A leucine on one of its helices marks the middle of the binding site on this target, a bacterial DsrE/DsrF/DsrH-like protein. The binder is a helical miniprotein of 75 residues. Nothing here was made or assayed: all structures and binding effects are computed.

Target sequence: MKKVALFVFNDDPMCFTHVLLNTLDMHERGYNVQVVLEGEATKLLPGLENEKTATYEMWRKVIDQKLVAGVCRACSKQMGTQASAQKQGLGLLDDMSGHPSFAGFRDQDYEILVF

Starting binder: GSSGFSMSREEFLRMDMQVMVLFMQWRLRRRPGPDAEAYRRQLRRLARQLEEVDSLEAAERLYERMFRLWRRVMA

In silico complex, binder last:
């Protein structure tokens, strides 16, 4: 089984749209796929609460299928979006001094893709 | 611009429609049958019209049509 972790750092909404598309596509193909929100991408979280958008619908599909590993605890706190992450039921990742670790995912045989 | 999300309503609607087109193209990519082919034709027409949107009023009218297709394709 191919395992891929998509670490999203940039806050461009259209880049994030392509992350969601590839997540769902890889999942349909039988990949083990996990999304991690990091850095400035954690600023996207409040906008992802807007139920009247196509992005929200696709984001909910990704969450509901358990394809989100979580959100960086330290970065979401720094960006002021941690409450939004928690409201959406997303876990906070902090295994590397408050940040998720590439090595932690690599130790579980995930390929790392960075956005 | 100011922030990365500070945009007019027209810009917002165009972006949301771009998102809809992208996911509908993906959803329909391998679906067989005349119903799927009809959806692909309608999507191509709406996507071309999106390229020509030049006002809020045009964006709002197109959005209503795009969203109706979205509900059928992505349901």
């Amino acid at each position: 089984m191919k395992k891929v972790a998509l670490f999203v750092f940039n806050d461009d909404p259209m880049c994030f749209t392509h992350v969601l598309l590839n997540t769902l596509d890889m999942h349909e193909r039988g990949y083990n796929v996990q999304v991690v929100l990091e850095g400035e991408a954690t600023k996207l979280l409040p906008g992802l609460e807007n139920e009247k958008t196509a992005t929200y619908e696709m984001w909910r599909k990704v969450i509901d299928q358990k394809l989100v590993a979580g959100v960086c605890r330290a970065c979401s706190k720094q960006m002021g979006t941690q409450a939004s992450a928690q409201k959406q039921g997303l876990g906070l990742l902090d295994d590397m001094s408050g940040h998720p670790s590439f090595a932690g995912f690599r130790d579980q045989d995930y390929e790392i893709l960075v956005f | 611009g100011s922030s990365g999300f500070s945009m007019s309503r027209e810009e917002f609607l165009r972006m949301d429609m771009q998102v809809m087109v992208l996911f509908m193209q993906w959803r329909l990519r391998r679906r067989p049958g005349p119903d799927a082919e009809a959806y692909r034709r309608q999507l191509r027409r709406l996507a071309r019209q999106l390229e020509e949107v030049d006002s809020l009023e045009a964006a709002e009218r197109l959005y209503e049509r795009m969203f109706r297709l979205w509900r059928r394709v992505m349901a």

That leucine, the target's Leu21, meets Leu22, Phe23 and Trp26 of the binder's first helix. Toward one end of the site lie the target's Pro13 and Met14, toward the other its acidic Asp25 and Glu28. Alongside runs the target's stretch from Thr53 to Met58, which the binder's third helix also reaches. Each mutant is built from and compared with the incumbent, the best design so far. Edits always refer to the binder.

## Mutant 1: Trp26Val/Tyr63Trp

For Trp26Val/Tyr63Trp, predicted affinity falls sharply. The binder's Trp26 lies across the target's Leu21, Leu24, Asp25 and Glu28 and hydrogen-bonds to Asp25, whereas valine only grazes Leu21. The binder's Arg29 also loses its salt bridges. The new Trp63 rests against the target's Lys52, but apparently cannot make up for the missing ring.

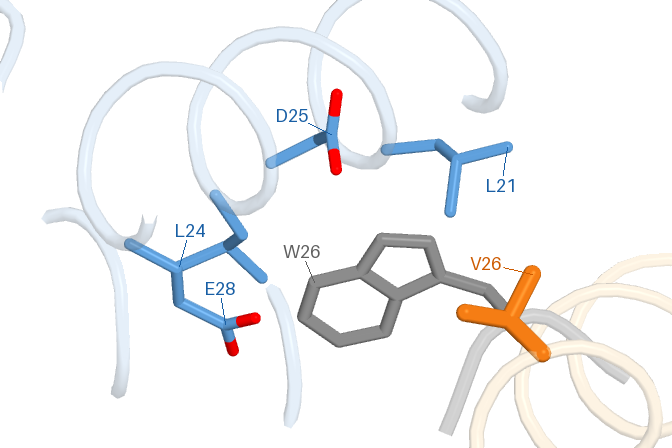
Trp26Val beside the target's Leu21, Leu24, Asp25 and Glu28, with the old side chain gray, the new one orange and target residues blue. Only one of the repeated predictions is pictured each time, with dashes for its possible hydrogen bonds; a bond that most other predictions lack is treated as absent in the text.

## Mutant 2: Phe12Val/Phe23Tyr

Predicted binding after Phe12Val/Phe23Tyr is much weaker. Valine gives up Phe12's contact with the target's Thr53. Tyrosine leaves the target's Thr17, Leu20 and Leu21 for Leu24 and Lys61, keeping Met58, while the binder's Trp70 and Met74 lose Met58. The hydroxyl may suit this greasy hollow poorly, though either edit could be responsible.

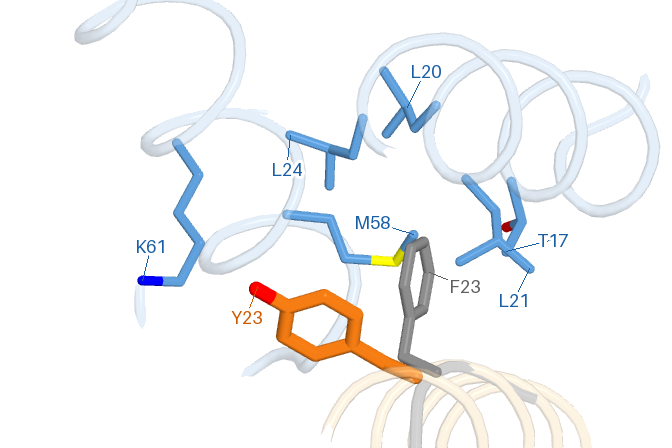
Phe23Tyr with the target's Thr17, Leu20, Leu21, Leu24, Met58 and Lys61.

## Mutant 3: Asp16Arg/Leu22Val

With Asp16Arg/Leu22Val, the computed strength of binding shrinks greatly, and no reliable complex emerges. In the incumbent, Asp16 hydrogen-bonds to the backbone of the target's Ala54, and Leu22 covers the target's His18 and Leu21. Arginine reverses the charge and valine shortens the reach, but their effects cannot be separated.

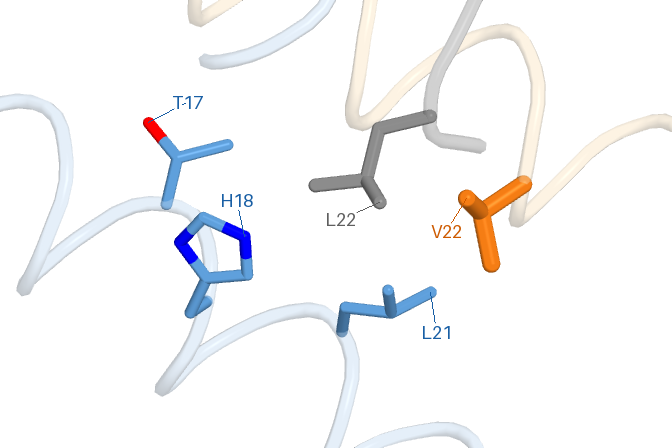
Leu22Val near the target's Thr17, His18 and Leu21.

## Mutant 4: Val19Ile

In the prediction, binding is impaired by Val19Ile. Valine fits between the target's Thr17 and Ala54; isoleucine keeps Thr17 but trades Ala54 for Met14. Since only a methylene group is added, space here seems tight.

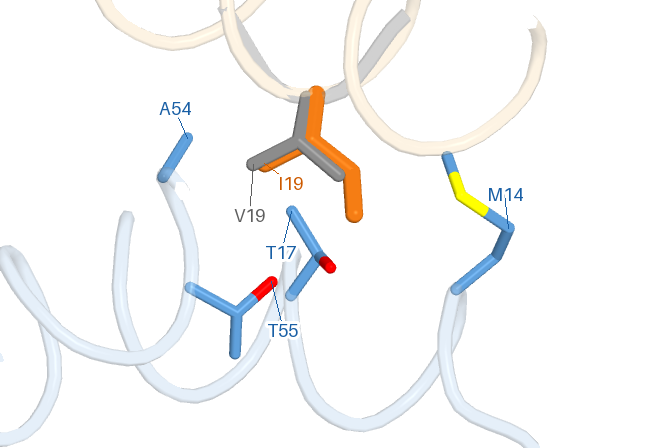
Val19Ile among the target's Met14, Thr17, Ala54 and Thr55.

## Mutant 5: Phe23Leu

The Phe23Leu mutant is predicted to bind far more loosely. Phenylalanine bridges the target's Thr17, Leu20, Leu21 and Met58, and with leucine the binder's placement becomes uncertain. Hydrophobicity alone is evidently insufficient; the hollow probably needs a broad, flat ring.

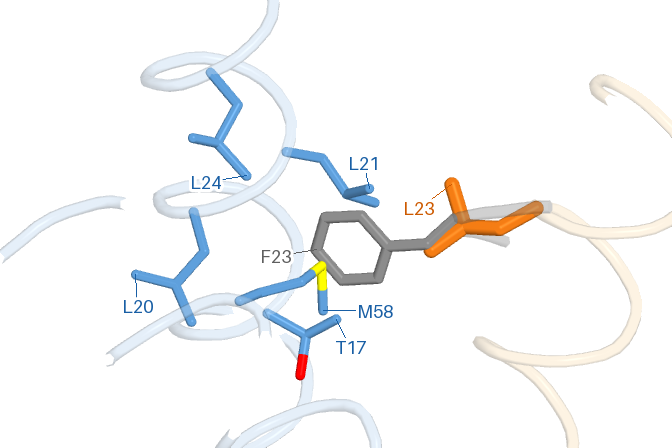
Phe23Leu with the target's Thr17, Leu20, Leu21, Leu24 and Met58.

## Mutant 6: Trp26Arg/Trp70Lys

Once Trp26Arg/Trp70Lys is made, the modelled interaction is severely undermined, leaving no trustworthy pose. Trp26 covers the target's Leu21 and Leu24, and Trp70 covers its Ala54, Glu57 and Met58. Acidic target residues adjoin each position, yet flexible cations seem poor substitutes for this pair of rings.

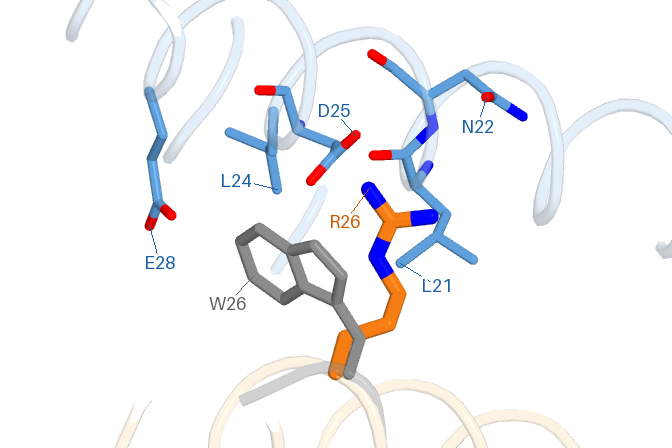
Trp26Arg, with the mutant laid onto the incumbent's pose, near the target's Leu21, Leu24, Asp25 and Glu28.

## Mutant 7: Asp16Leu

For Asp16Leu, expected affinity falls steeply, and the binder has no well-defined position. Aspartate sits against the target's Thr53 and accepts a hydrogen bond from the Ala54 backbone. Leucine is similar in size but cannot accept one, so it probably leaves a backbone amide covered and unsatisfied.

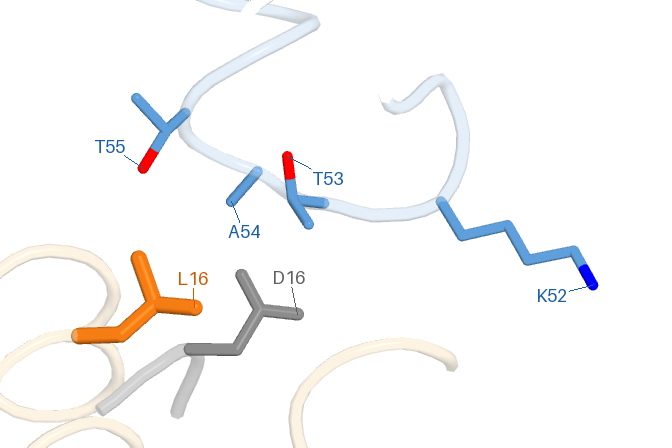
Asp16Leu beside the target's Lys52, Thr53, Ala54 and Thr55.

## Mutant 8: Gln18Ser/Phe23Leu/Arg30Glu

Computed binding after Gln18Ser/Phe23Leu/Arg30Glu is far weaker, with no dependable structure. The binder's Gln18 only brushes the target's Met14, and its Arg30 sits near the target's like-charged Arg29. Glutamate might relieve that repulsion, but Phe23Leu is damaging enough alone to mask any benefit.

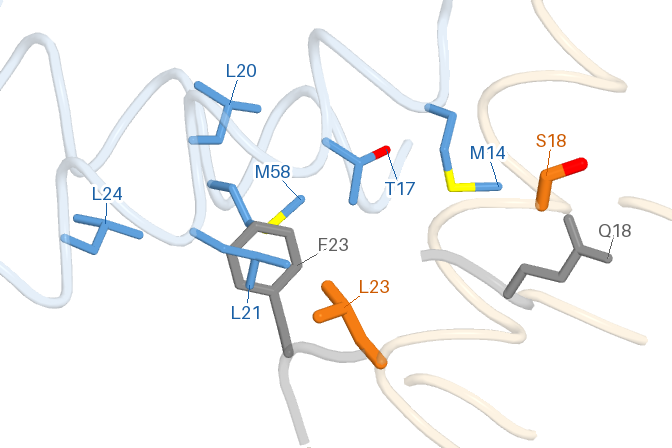
Phe23Leu and Gln18Ser with the target's Met14, Thr17, Leu20, Leu21 and Met58.

## Mutant 9: Leu22Phe/Arg27Glu/Phe67Gln

With Leu22Phe/Arg27Glu/Phe67Gln, the predicted strength of binding shrinks. Phe22 keeps the target's His18 and Leu21 and adds Met14. However, Glu27 forfeits arginine's salt bridge to the target's Glu28, Gln67 loses a faint touch on its Glu57, and the binder's Trp26 no longer hydrogen-bonds to Asp25. Losses along the acidic edge may outweigh the added packing.

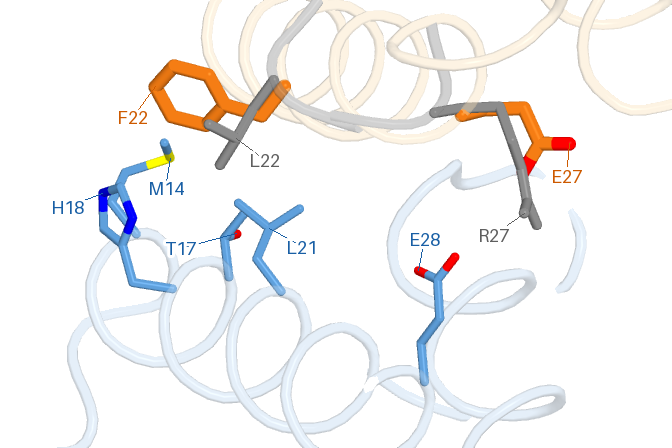
Leu22Phe and Arg27Glu with the target's Met14, His18, Leu21 and Glu28.

## Mutant 10: Phe23Met/Arg29Gly

Modelled binding is heavily impaired by Phe23Met/Arg29Gly, and the complex cannot be placed with confidence. Methionine removes the ring from the hollow beside the target's Leu20 and Met58, while glycine removes the side chain that pairs with its Asp25 and Glu28. Given the result with Phe23Leu, the ring is the likelier cause.

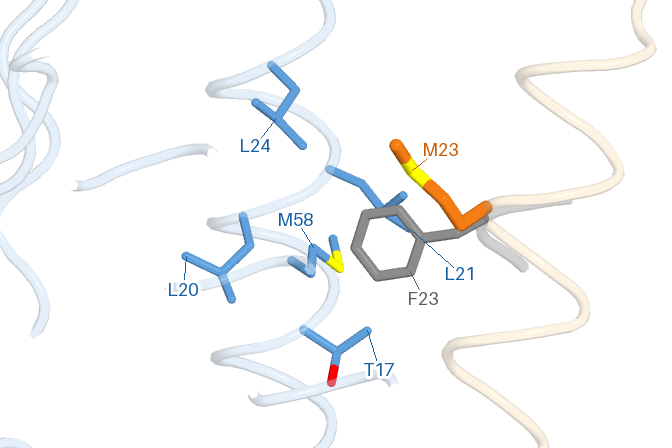
Phe23Met among the target's Thr17, Leu20, Leu21, Leu24 and Met58.

## Mutant 11: Phe5Gln/Val19Gln

The Phe5Gln/Val19Gln mutant is expected to bind much more loosely. Gln5 abandons phenylalanine's contacts with the target's Pro13 and Leu44. Gln19 hydrogen-bonds to the target's Thr17 and Thr55 but, like isoleucine, exchanges Ala54 for Met14. The binder's Leu22 also lifts off His18 and Leu21. New hydrogen bonds apparently do not repay so much lost packing.

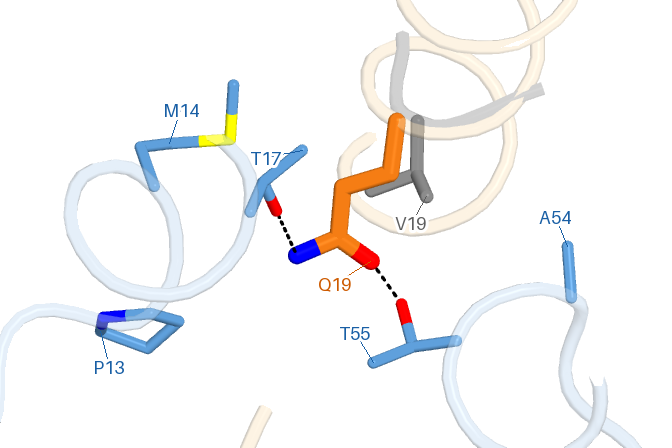
Val19Gln with the target's Pro13, Met14, Thr17, Ala54 and Thr55.

## Mutant 12: Met15Phe/Phe67Leu

Once Met15Phe/Phe67Leu is made, the predicted interaction is strengthened. Methionine reaches the target's Pro13, whereas Phe15 covers both Pro13 and Met14. Leu67 gives up only a glancing contact with the target's Glu57. A ring spread over that nonpolar patch is a plausible explanation, though neither edit is tested alone. Both enter the incumbent.

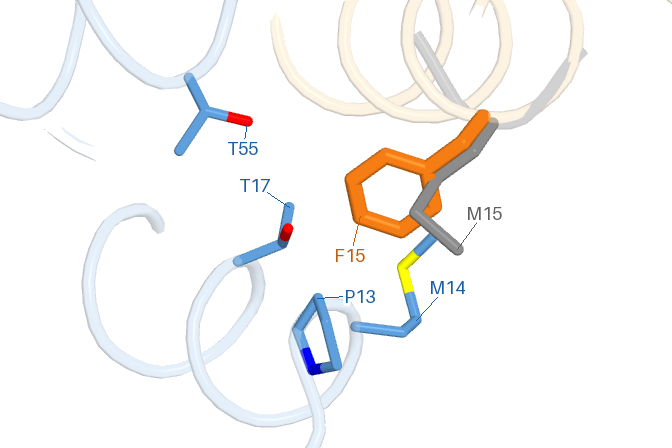
Met15Phe near the target's Pro13, Met14, Thr17 and Thr55.

## Mutant 13: Met20Ala

For Met20Ala, computed affinity rises. In the incumbent, Met20 presses on the target's Ala54, which alanine scarcely reaches. Meanwhile the binder's Phe5 gains contact with the target's Pro13, Leu44 and Gly47, and its Arg29 loses the salt bridge to Asp25. Removing bulk may let the binder seat itself better. The edit is kept.

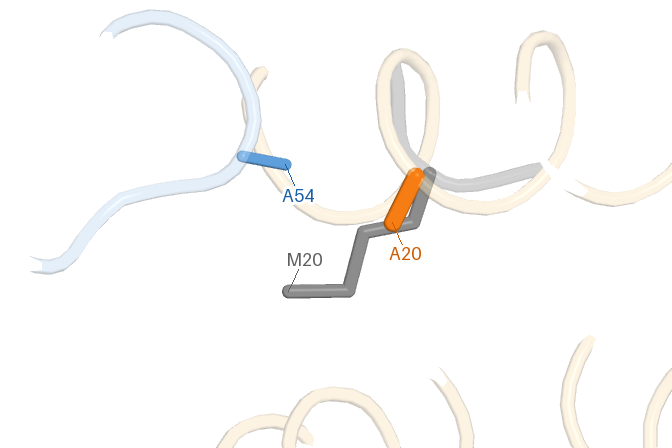
Met20Ala opposite the target's Ala54.

## Mutant 14: Arg71His

Predicted binding after Arg71His is about the same. Arginine has no lasting target contact here, while histidine hydrogen-bonds to the target's Glu57; the binder's Phe23 also slips off Leu24. An exposed hydrogen bond competes with water and may be worth little. The incumbent keeps Arg71.

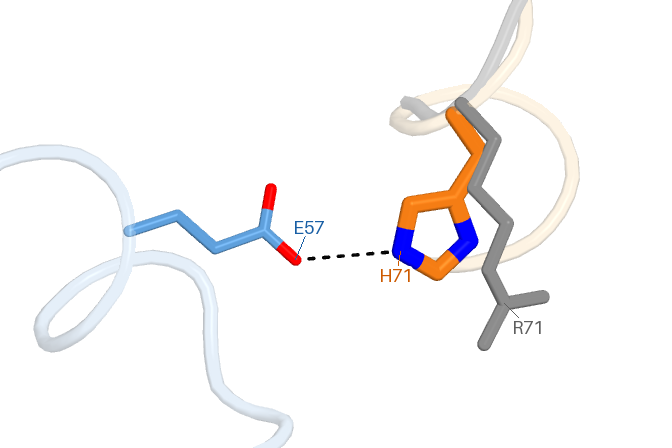
Arg71His beside the target's Glu57.

## Mutant 15: Ser3Gly/Gly4Pro/Trp70Phe

With Ser3Gly/Gly4Pro/Trp70Phe, the modelled strength of binding grows. Slight touches on the target's Pro46 and Lys43 give way to Pro4 resting on its Asn50. Phe70 retains tryptophan's packing on the target's Ala54, Glu57 and Met58, without the hydrogen bond to Glu57.

Nearby, the binder's Leu67 reaches Ala54 and its Arg71 pairs with Glu57. Elsewhere its Arg29 regains Asp25, while Phe23 loses Leu24 and Arg30 loses a salt bridge to Glu28. A stiffer loop or a closer-fitting third helix could explain the gain. All three edits are carried forward.

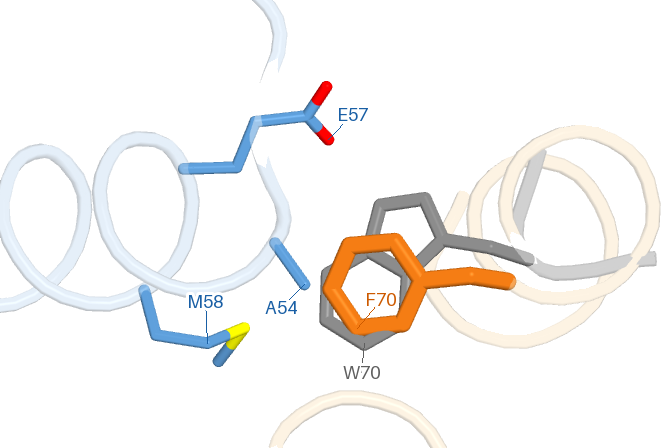
Trp70Phe against the target's Ala54, Glu57 and Met58.

## Mutant 16: Arg29Lys

In the prediction, binding is essentially unchanged by Arg29Lys. The binder's arginine forms salt bridges with the target's Asp25 and Glu28, and lysine holds neither steadily. These charge pairs therefore seem to contribute little. The incumbent stands.

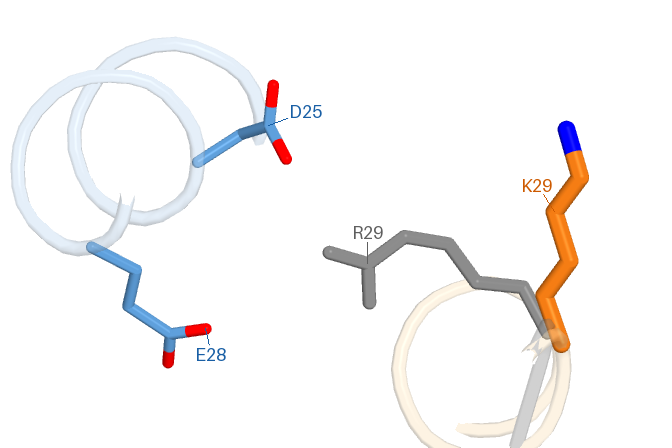
Arg29Lys near the target's Asp25 and Glu28.

## Mutant 17: Ser2Asn/Arg29Gly/Pro32Ser

The Ser2Asn/Arg29Gly/Pro32Ser mutant is predicted to bind about as tightly as the incumbent, and is not adopted. Binder positions 2 and 32 have no steady target contact before or after. Glycine removes the pairing with the target's Asp25 and Glu28 at no evident cost, which further implicates Phe23Met in mutant 10.

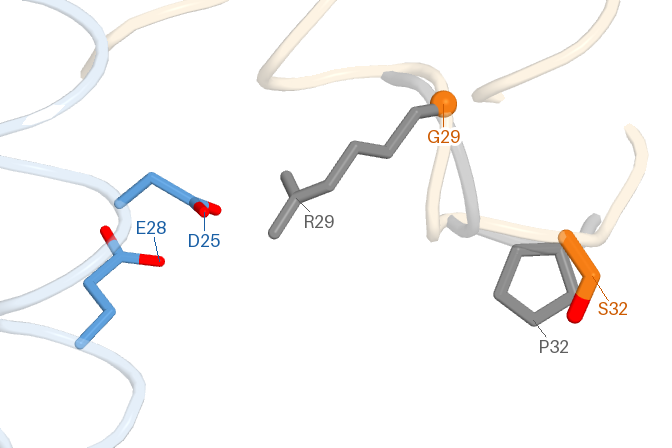
Arg29Gly and Pro32Ser, with the target's Asp25 and Glu28.

## Mutant 18: Phe12Leu/Leu22Arg/Arg29Gln

Once Phe12Leu/Leu22Arg/Arg29Gln is made, the computed interaction is badly undermined, and no convincing pose remains. Binder position 29 has tolerated other changes, so suspicion falls on losing the ring against the target's Thr53, or on putting a charge where leucine covers its His18 and Leu21.

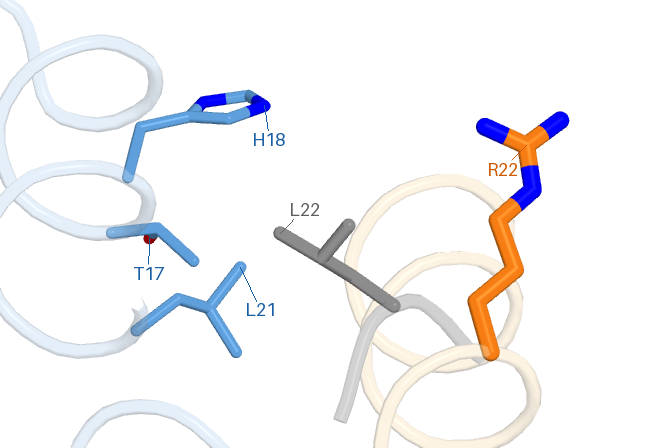
Leu22Arg with the target's Thr17, His18 and Leu21.

## Mutant 19: Phe5Leu/Phe12Leu/Phe23Tyr

For Phe5Leu/Phe12Leu/Phe23Tyr, predicted affinity falls sharply, and the arrangement of the complex is uncertain. In the incumbent, Phe5 nestles among the target's Pro13, Leu44, Gly47, Leu48 and Thr55, Phe12 meets Thr53, and Phe23 contacts Leu20, Leu21 and Met58. Shrinking or hydroxylating these rings could disturb any of those fits.

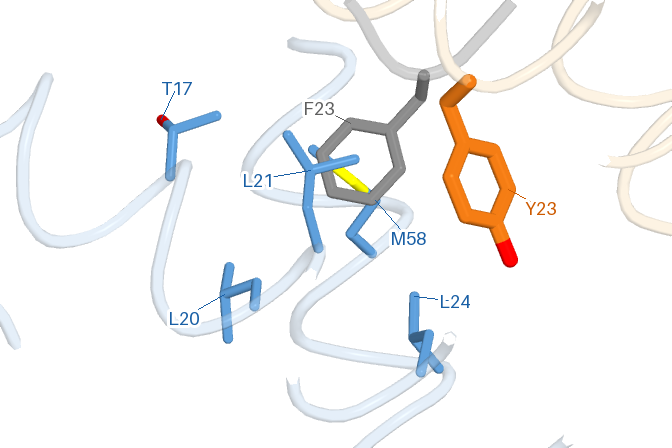
Phe23Tyr among the target's Thr17, Leu20, Leu21, Leu24 and Met58.

## What the target wants

The best design is mutant 15, which carries Ser3Gly/Gly4Pro/Met15Phe/Met20Ala/Phe67Leu/Trp70Phe. Its interface is confidently modelled, and it is predicted to bind far better than the starting binder.

Final binder: GSGPFSMSREEFLRFDMQVAVLFMQWRLRRRPGPDAEAYRRQLRRLARQLEEVDSLEAAERLYERMLRLFRRVMA

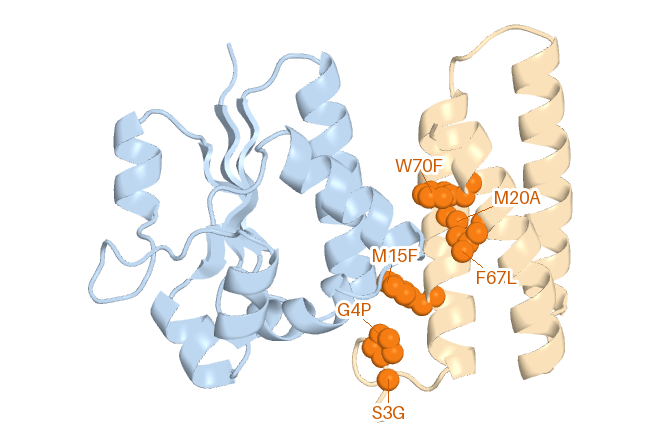
The final complex, with the target pale blue, the binder pale orange and side chains that differ from the start as orange spheres.

The predictions favor a largely aromatic binder face with a precise polar anchor. Single edits give the clearest evidence: phenylalanine at binder position 23 for the target's Leu20, Leu21 and Met58; aspartate at 16, which in the final design hydrogen-bonds to the target's Ala54 and Thr55 backbone; compact valine at 19; and small alanine at 20.

Combined edits suggest, less firmly, tryptophan at binder position 26 over the target's Leu21 and Leu24, a nonpolar residue at 22, and phenylalanines at 5, 12, 15 and 70. The binder's peripheral charges at 29 and 71 appear replaceable. The predictions argue against removing the central rings, adding bulk at 19, making position 16 hydrophobic, or trading nonpolar packing for charges and hydrogen bonds.